Side-chain requirements for an antibody Fv against a 4Fe-4S ferredoxin

The site on this 4Fe-4S ferredoxin from Bacillota mixes hydrophobic side chains and exposed backbone with charges of both signs, much of it on loops. A binder had to cover the nonpolar surface without stranding the polar groups beside it. Nothing was measured: the complexes were predicted, and effects on binding were estimated from their modelled interfaces.

Target sequence: MVGHSELKDRSEATTSTADQDQRFSVERWATARGSWTLFPELCKGCGLCIERCPVDVIKWSPELGAYGTNRVTVKAEGCITCKICAYYCPDAAISVTVR

Starting Fv: VH: DVQLQESGPSLVKPSQTLSLTCSVTGDEEGNYMWSWIRKFPGNRLEYMGYVGYNGKTKYNPSLKSRISITRDTSKNQYYLDLNSVTTEDTATYYCANGLVDYWGQGTLVTVSA VL: DIVLTQSPATLSVTPGNSVSLSCRASQSVFPLLHWYQQKSHESPRLLIKYADELDSGIPSRFSGSGSGTDFTLSINSVETEDFGMYFCQQLFNLLRTFGGGTKLEIK

Folding the sequences together gives this model.
């Protein structure tokens, strides 16, 4: 896994589309107050989360997304777990959980 | 828990610079984002701006030429400077964290000749 | 600029009755809206996060609802410690803004 500043846990997505046998990749980072999770296969590289991050911890990943477009990653140690990026993502590719 | 404490003068003369310090103590998760907020007489709150972990600032446009928010990470402090104050800057000044779930106790600053 | 309009400006209520406080945004703010309580001589206290999530330690008589532009803070069976100012705050933009506040006072 390249492009993570801090990687503590990877798990399979427990919520899939209509096909229960197909699993989506999940990339999860621990933050100071919770977790920041990306579903890379849903990220279409729109960049809204980068623009709206008040602390600029969301960056473009060196890896491409499932559609051959850019995808995002996070430098989790600076994340304030504010959930703004999750609400802004039009593709529901980001989940932010407070512990 | 994070604790915040404002300090600075309680009386400032018009045309001077108001300078306040916010001291942060408690569990250190990094000084990731810190805000200044003020409450005017009459109970109106104004978000003044913030400074982030990486030095990024964002200021209320109504204050843009007069405000500066800076930090000293070695002292775990951040600062508000408000230039050219008038009596309309009389308010209680608060510092707060980035989620604005922790607030300092507030410090009343009166601008008067 | 996102303007948050709170109504009413003052709400008089007898303890034990229930009330609803309104916050209307000048544009959609998703559910990126918080509610704060401020009692006399105290700092503001976060009550409700993201329109409807109670902050830790807040009594269950408080609740929030709404999305987009119209938001409501409800207090079921108001208690004497609930009197004070209530503010909404949007975090849709990098620069947050507050509503003008509602004063909840004893009738």
């Amino acid at each position: 896994m390249v492009g993570h500043s801090e990687l503590k846990d990877r798990s399979e997505a427990t919520t899939s589309t209509a096909d229960q046998d197909q699993r989506f990749s999940v990339e999860r980072w621990a933050t100071a107050r919770g977790s920041w999770t990306l579903f890379p296969e849903l990220c279409k590289g729109c960049g809204l989360c980068i623009e709206r991050c008040p602390v600029d911890v969301i960056k473009w990943s060196p890896e491409l997304g499932a559609y051959g477009t850019n995808r995002v990653t996070v430098k989790a140690e600076g994340c304030i777990t504010c959930k703004i990026c999750a609400y802004y993502c039009p593709d529901a590719a980001i989940s932010v959980t407070v512990r | 828990d994070v604790q915040l404490q404002e300090s600075g003068p309680s009386l400032v003369k018009p045309s001077q610079t108001l300078s306040l310090t916010c001291s942060v103590t408690g569990d250190e998760e990094g000084n990731y984002m810190w805000s200044w907020i003020r409450k005017f007489p009459g109970n109106r709150l104004e978000y003044m701006g913030y400074v982030g972990y990486n030095g990024k600032t964002k200021y209320n446009p109504s204050l843009k030429s007069r405000i500066s928010i800076t930090r000293d990470t070695s002292k775990n402090q951040y600062y508000l400077d408000l230039n050219s104050v008038t009596t309309e800057d009389t308010a209680t000044y608060y510092c707060a964290n980035g989620l604005v779930d922790y607030w300092g106790q507030g410090t009343l600053v009166t601008v008067s000749a | 600029d996102i303007v948050l309009t709170q109504s009413p400006a003052t709400l008089s209520v007898t303890p034990g009755n229930s009330v609803s406080l309104s916050c209307r945004a000048s544009q959609s703010v998703f559910p990126l809206l918080h509610w704060y309580q401020q009692k006399s001589h105290e700092s503001p206290r976060l009550l409700i996060k993201y329109a409807d999530e109670l902050d830790s330690g807040i009594p269950s008589r408080f609740s929030g609802s709404g999305s987009g532009t119209d938001f409501t803070l409800s207090i079921n069976s108001v208690e004497t410690e609930d009197f004070g100012m209530y503010f909404c705050q949007q975090l849709f933009n990098l620069l947050r803004t507050f509503g003008g506040g509602t004063k909840l006072e004893i009738k």

Residues are numbered sequentially along each chain, not by an antibody scheme. H: and L: mark the binder's heavy and light chains; unprefixed residues belong to the target. Each trial modified the template, the best design so far, and was compared with it.

Trial 1 combined H:Lys58Tyr, L:Pro31Asp and L:Leu91Phe. The lysine had no steady contact, the CDR-L1 proline lay against Tyr87, and the CDR-L3 leucine against Ile84. Computed binding went up, and the variant became the template. L:Asp31 formed a salt bridge with Lys83, which L:Glu53 released, and a hydrogen bond to Tyr87. H:Tyr58 made no steady contact and L:Phe91 only grazed Cys82 and Ile84, so a carboxylate serving both polar neighbours was the likeliest explanation, though it was not tested alone.

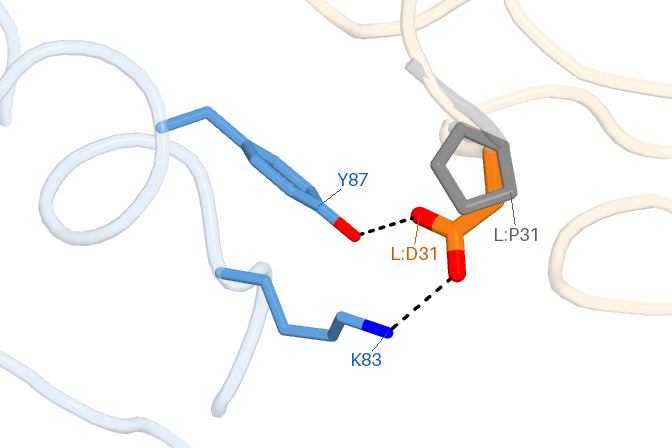
L:Pro31Asp beside Lys83 and Tyr87, with the old binder laid onto the new pose, the old side chain gray, the new one orange and the target blue. Here and below, any dashes link polar atoms that lie close in one sampled model; the discussion ignores those that don't recur across predictions.

Trial 2 introduced H:Gly30Thr and H:Tyr32Asn in CDR-H1 and H:Tyr53Asn in CDR-H2. The glycine had brushed Ala32, Arg33 and Ile80; both tyrosines rested on Gly78, and H:Tyr53 also on Glu77. The set was predicted to be advantageous and was carried forward. H:Thr30 packed against Ala32, H:Asn32 touched Val55 and hydrogen-bonded to the Gly78 backbone, and H:Asn53 had no steady partner. A small amide may have suited the exposed backbone at this glycine better than a bulky ring.

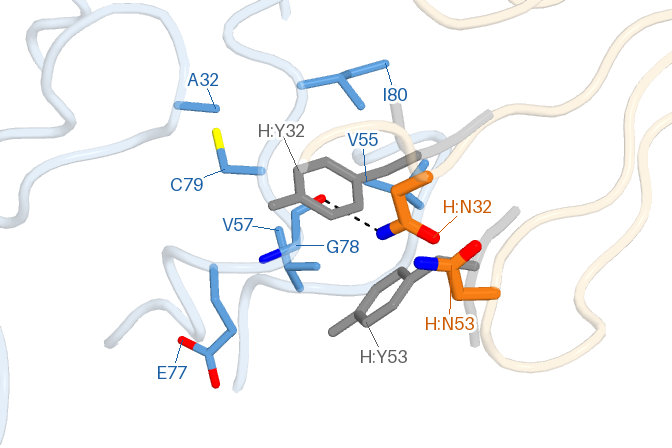
H:Tyr32Asn and H:Tyr53Asn with Val55, Glu77, Gly78 and Ile80.

Trial 3 paired H:Gly52Val, at a position lacking steady contact, with L:Leu94Phe, where the leucine lay on Pro54. Computed binding rose, and both substitutions entered the template. H:Val52 met Val55, and L:Phe94 covered Arg52 as well as Pro54. The added nonpolar contact probably outweighed the packing lost by H:Met33 and H:Lys56.

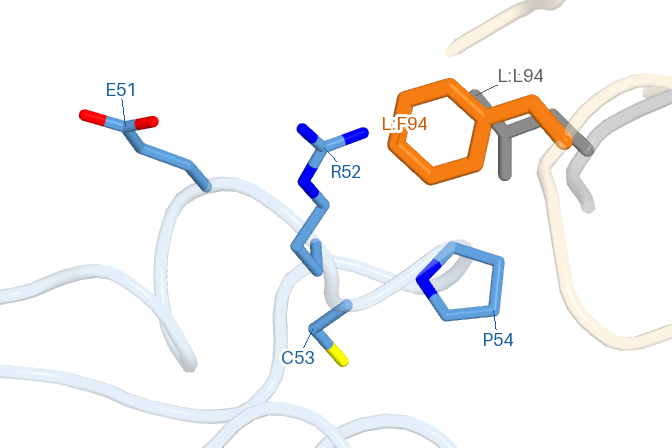
L:Leu94Phe with Arg52 and Pro54.

Trial 4 tested H:Val52Thr, H:Asp101Arg and L:Phe92Arg. The valine had touched Val55, the CDR-H3 aspartate formed a salt bridge with Arg33, and the phenylalanine lay on Tyr88. The combination was predicted to be damaging, and the template was kept. H:Thr52 and L:Arg92 retained their partners, the latter adding a hydrogen bond to Tyr88, but H:Arg101 brought positive charge close to Arg33. Repulsion was a plausible cause, as was the loss of nonpolar character at the other positions.

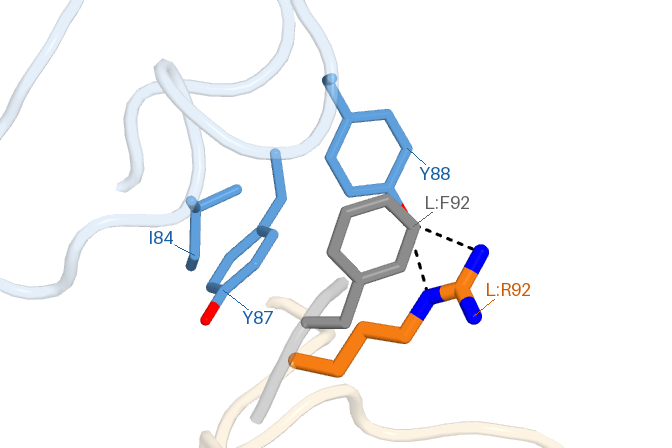
L:Phe92Arg with Ile84, Tyr87 and Tyr88.

Trial 5 comprised H:Asp101Trp and L:Phe94Trp, replacing the partner of Arg33 and the ring over Arg52 and Pro54. Computed binding stayed about level, so the template stood. H:Trp101 packed against Arg33, whereas L:Trp94 only skimmed Pro54. The salt bridge was evidently dispensable here, perhaps because an indole can also pair with arginine, although opposing effects could have cancelled.

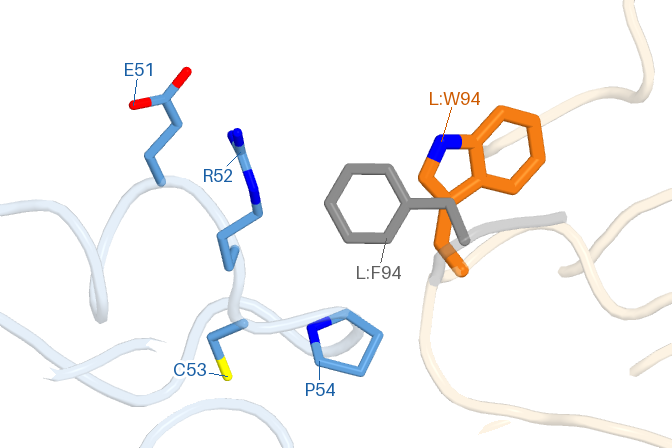
L:Phe94Trp with Arg52 and Pro54.

Trial 6 made L:Asp31Trp, L:Phe92Tyr and L:Arg96Phe. These residues had respectively bonded to Lys83 and Tyr87, rested on Tyr88, and grazed Ile80. Computed binding fell sharply, and the variant was discarded. L:Trp31 lay against Ser5, Leu7, Lys8 and Tyr87, L:Tyr92 stayed on Tyr88, and L:Phe96 had no steady contact. Losing the aspartate's polar bonds probably mattered, even though L:Glu53 re-engaged Lys83.

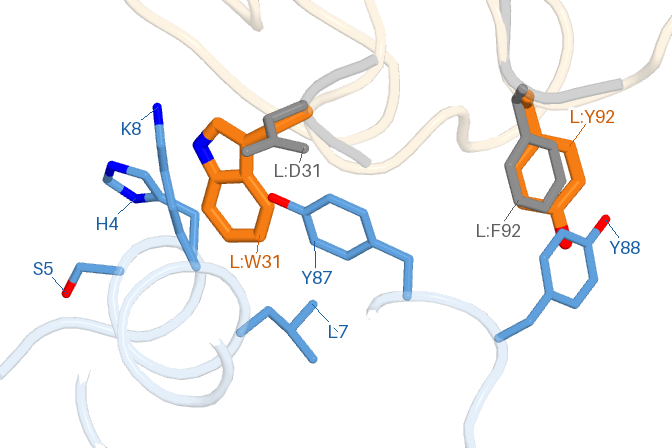
L:Asp31Trp and L:Phe92Tyr with Ser5, Leu7, Lys8, Tyr87 and Tyr88, the old binder laid onto the new pose.

In trial 7, H:Met33Val and L:Phe91Val replaced a methionine spanning Val55 and Ile80 and a ring touching Cys82. The pair was predicted to be damaging and was not kept. H:Val33 held the same partners, but L:Val91 merely brushed Ile84, and H:Leu99 lost Ile80 and Cys82. The smaller side chains may have left this hydrophobic patch underfilled.

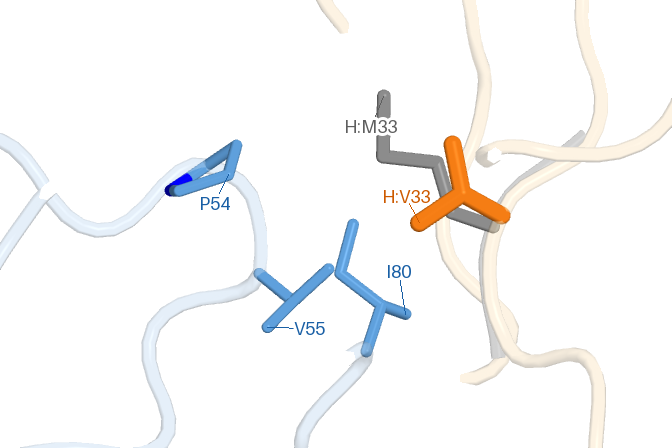
H:Met33Val with Pro54, Val55 and Ile80.

Trial 8 combined H:Thr30Asp, H:Tyr50Leu and L:Leu32Ile. The threonine had only skimmed Ala32 in this template, the CDR-H2 tyrosine packed on Pro54 and hydrogen-bonded to its backbone, and the leucine contacted Lys83, Ile84 and Tyr87. A large drop in computed binding left the template unchanged. L:Ile32 preserved its contacts, H:Asp30 grazed the like-charged Glu77, and H:Leu50 had no steady partner. Removal of both the ring and the hydroxyl from Pro54 was the most apparent cost.

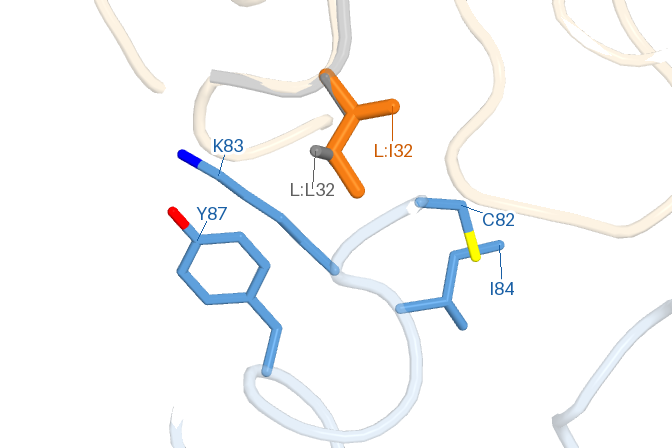
L:Leu32Ile with Lys83, Ile84 and Tyr87.

Trial 9 applied H:Met33Phe, H:Asp101Ser and L:Tyr50Gly. The methionine had touched Val55 and Ile80, and the aspartate Arg33; the CDR-L2 tyrosine hydrogen-bonded to the Thr81 backbone and lay against Lys83 and Val98. Predicted to be severely damaging, the set was rejected. The pose shifted, H:Phe33 kept only Val55, and neither H:Ser101 nor L:Gly50 made steady contact. These simultaneous losses could not be apportioned.

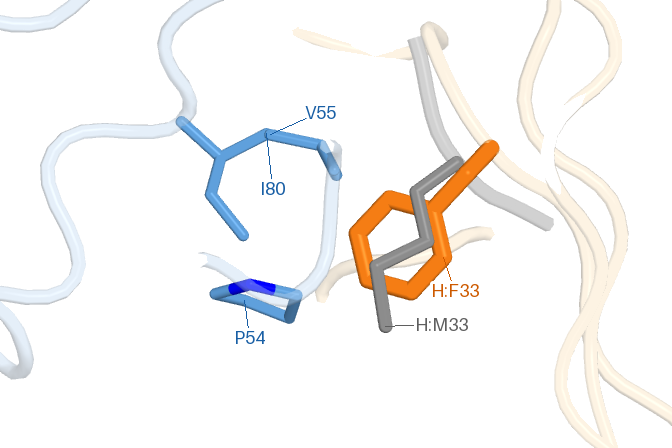
H:Met33Phe with Pro54, Val55 and Ile80.

Trial 10 brought together H:Tyr50Trp, L:Phe91Val and L:Phe94Gly, whose original rings had engaged Pro54, Cys82, and Arg52 with Pro54, respectively. Computed binding went down, and the template remained. H:Trp50 still covered Pro54 but lacked the hydrogen bond, L:Gly94 had no steady contact, and L:Val91 only grazed Ile84. As in trial 7, H:Leu99 came away from Ile80 and Cys82, suggesting that bulk at L:91 supported this packing.

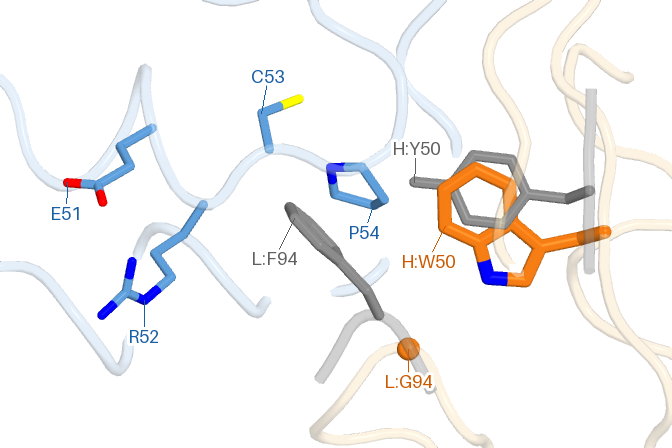
L:Phe94Gly and H:Tyr50Trp with Arg52 and Pro54.

Trial 11 used H:Tyr50Leu, H:Asp101Ser and L:Tyr50Ile, replacing the tyrosines bonded to the Pro54 and Thr81 backbones and the aspartate paired with Arg33. Computed binding dropped steeply, and none was adopted. The complex could not be modelled with confidence, so no new contacts could be assigned. Stripping polar anchors from both chains may have left too little to fix the orientation.

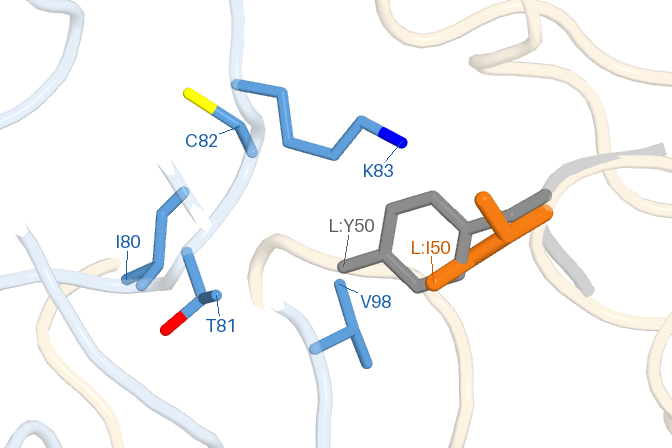
L:Tyr50Ile with Thr81, Lys83 and Val98, the variant laid onto the earlier design's pose.

Trial 12 consisted of L:Leu32Phe, L:Phe92Pro and L:Phe94Met. The leucine had contacted Lys83, Ile84 and Tyr87, L:Phe92 touched Tyr88, and L:Phe94 lay over Arg52 and Pro54. These substitutions were predicted to be highly damaging and were dropped. L:Phe32 and L:Pro92 kept their partners, while L:Met94 only brushed the stretch from Glu51 to Pro54. L:Asp31 lost its salt bridge and L:Tyr50 lost Thr81 and Val98, so the larger ring or the rigid proline may have displaced neighbouring loops.

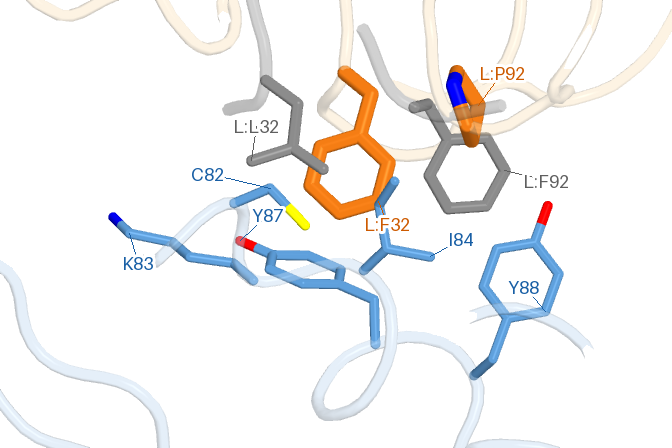
L:Leu32Phe and L:Phe92Pro with Lys83, Ile84, Tyr87 and Tyr88.

Trial 13 joined H:Tyr50Leu, H:Asp101Ser and L:Leu32Ile, at residues that had engaged Pro54, Arg33, and Lys83, Ile84 and Tyr87, respectively. Computed binding was far lower, and the template was retained. No reliable pose emerged. L:Tyr50 was intact this time, which pointed towards the heavy-chain pair shared with trial 11, without clearing L:Ile32.

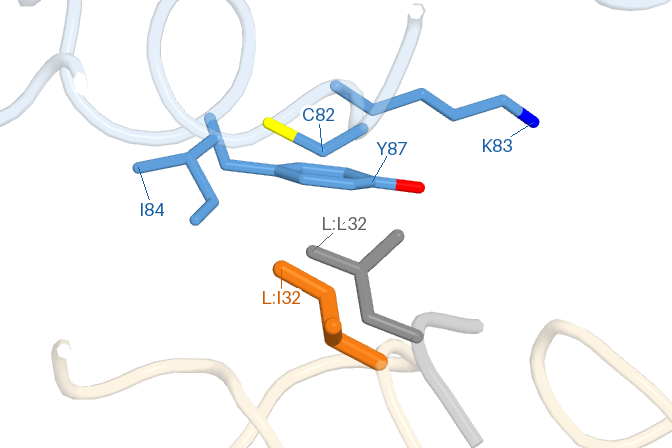
L:Leu32Ile with Lys83, Ile84 and Tyr87.

Trial 14 made H:Val52Ile and H:Asp101Glu, at the contacts with Val55 and Arg33. The pair was predicted to be tolerated, with no clear gain, and the template stayed. H:Ile52 packed against Val55 and H:Glu101 maintained the salt bridge. Both positions appeared to accept an extra carbon when their chemistry was preserved.

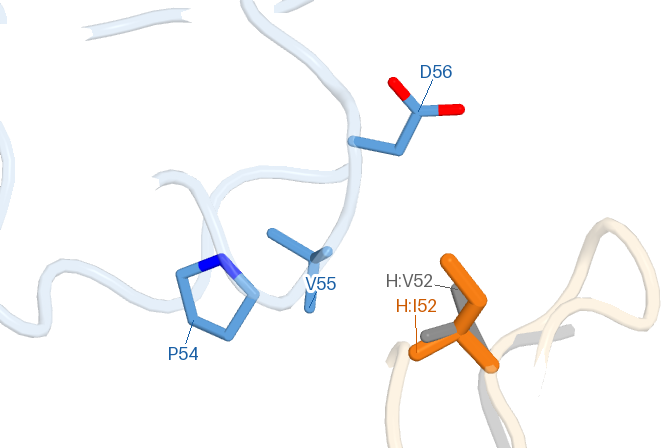
H:Val52Ile with Pro54, Val55 and Asp56.

Trial 15 tested H:Tyr50Ile, L:Phe30Lys and L:Phe94Val. The tyrosine had bonded to Pro54, L:Phe30 rested on Tyr87, and L:Phe94 covered Arg52 and Pro54. Computed binding went down markedly, and the variant was set aside. H:Ile50 had no steady contact, L:Lys30 still touched Tyr87, and L:Val94 kept only Pro54. Thinner aromatic cover around Pro54 was a likely contributor.

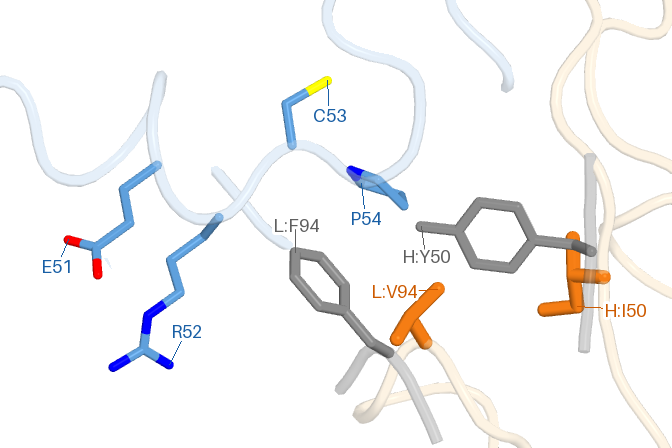
L:Phe94Val and H:Tyr50Ile with Arg52 and Pro54.

The best design was the template from trial 3, carrying H:Gly30Thr, H:Tyr32Asn, H:Gly52Val, H:Tyr53Asn, H:Lys58Tyr, L:Pro31Asp, L:Leu91Phe and L:Leu94Phe. Its interface was modelled with confidence, and its computed binding was far above that of the starting Fv.

Final Fv: VH: DVQLQESGPSLVKPSQTLSLTCSVTGDEETNNMWSWIRKFPGNRLEYMGYVVNNGKTYYNPSLKSRISITRDTSKNQYYLDLNSVTTEDTATYYCANGLVDYWGQGTLVTVSA VL: DIVLTQSPATLSVTPGNSVSLSCRASQSVFDLLHWYQQKSHESPRLLIKYADELDSGIPSRFSGSGSGTDFTLSINSVETEDFGMYFCQQFFNFLRTFGGGTKLEIK

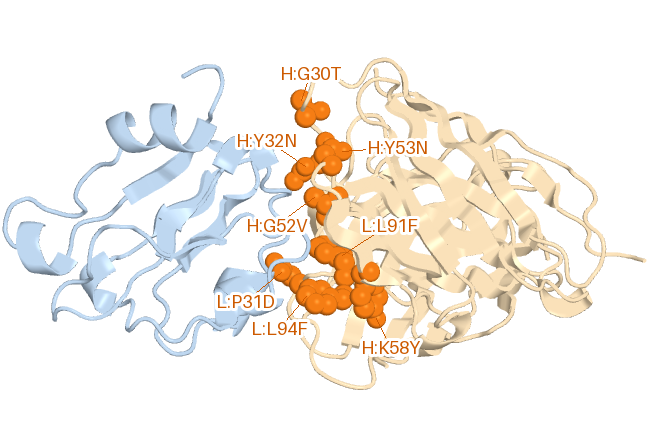
The whole final complex, with the target pale blue, the binder pale orange and side chains that differ from the start as orange spheres.

Every trial changed several residues, so preferences at single positions remained inferences. Around Pro54 and Val55, the predictions favored tyrosine at H:50 for both packing and a backbone hydrogen bond, an aromatic ring at L:94, and valine or isoleucine at H:52. They favored a small amide at H:32 for the Gly78 backbone, and hydrophobic filling of the Ile80 and Cys82 patch by H:Met33, H:Leu99 and L:Phe91. From Thr81 to Tyr88, the preferred arrangement was a carboxylate at L:31, tyrosine at L:50, leucine at L:32, and phenylalanines at L:30 and L:92. Opposite Arg33, H:101 accepted aspartate, glutamate or tryptophan. The predictions argued against arginine or serine there, aliphatic residues at H:50, removing either the L:Tyr50 ring or the L:Asp31 charge, and shrinking the rings at L:91 and L:94.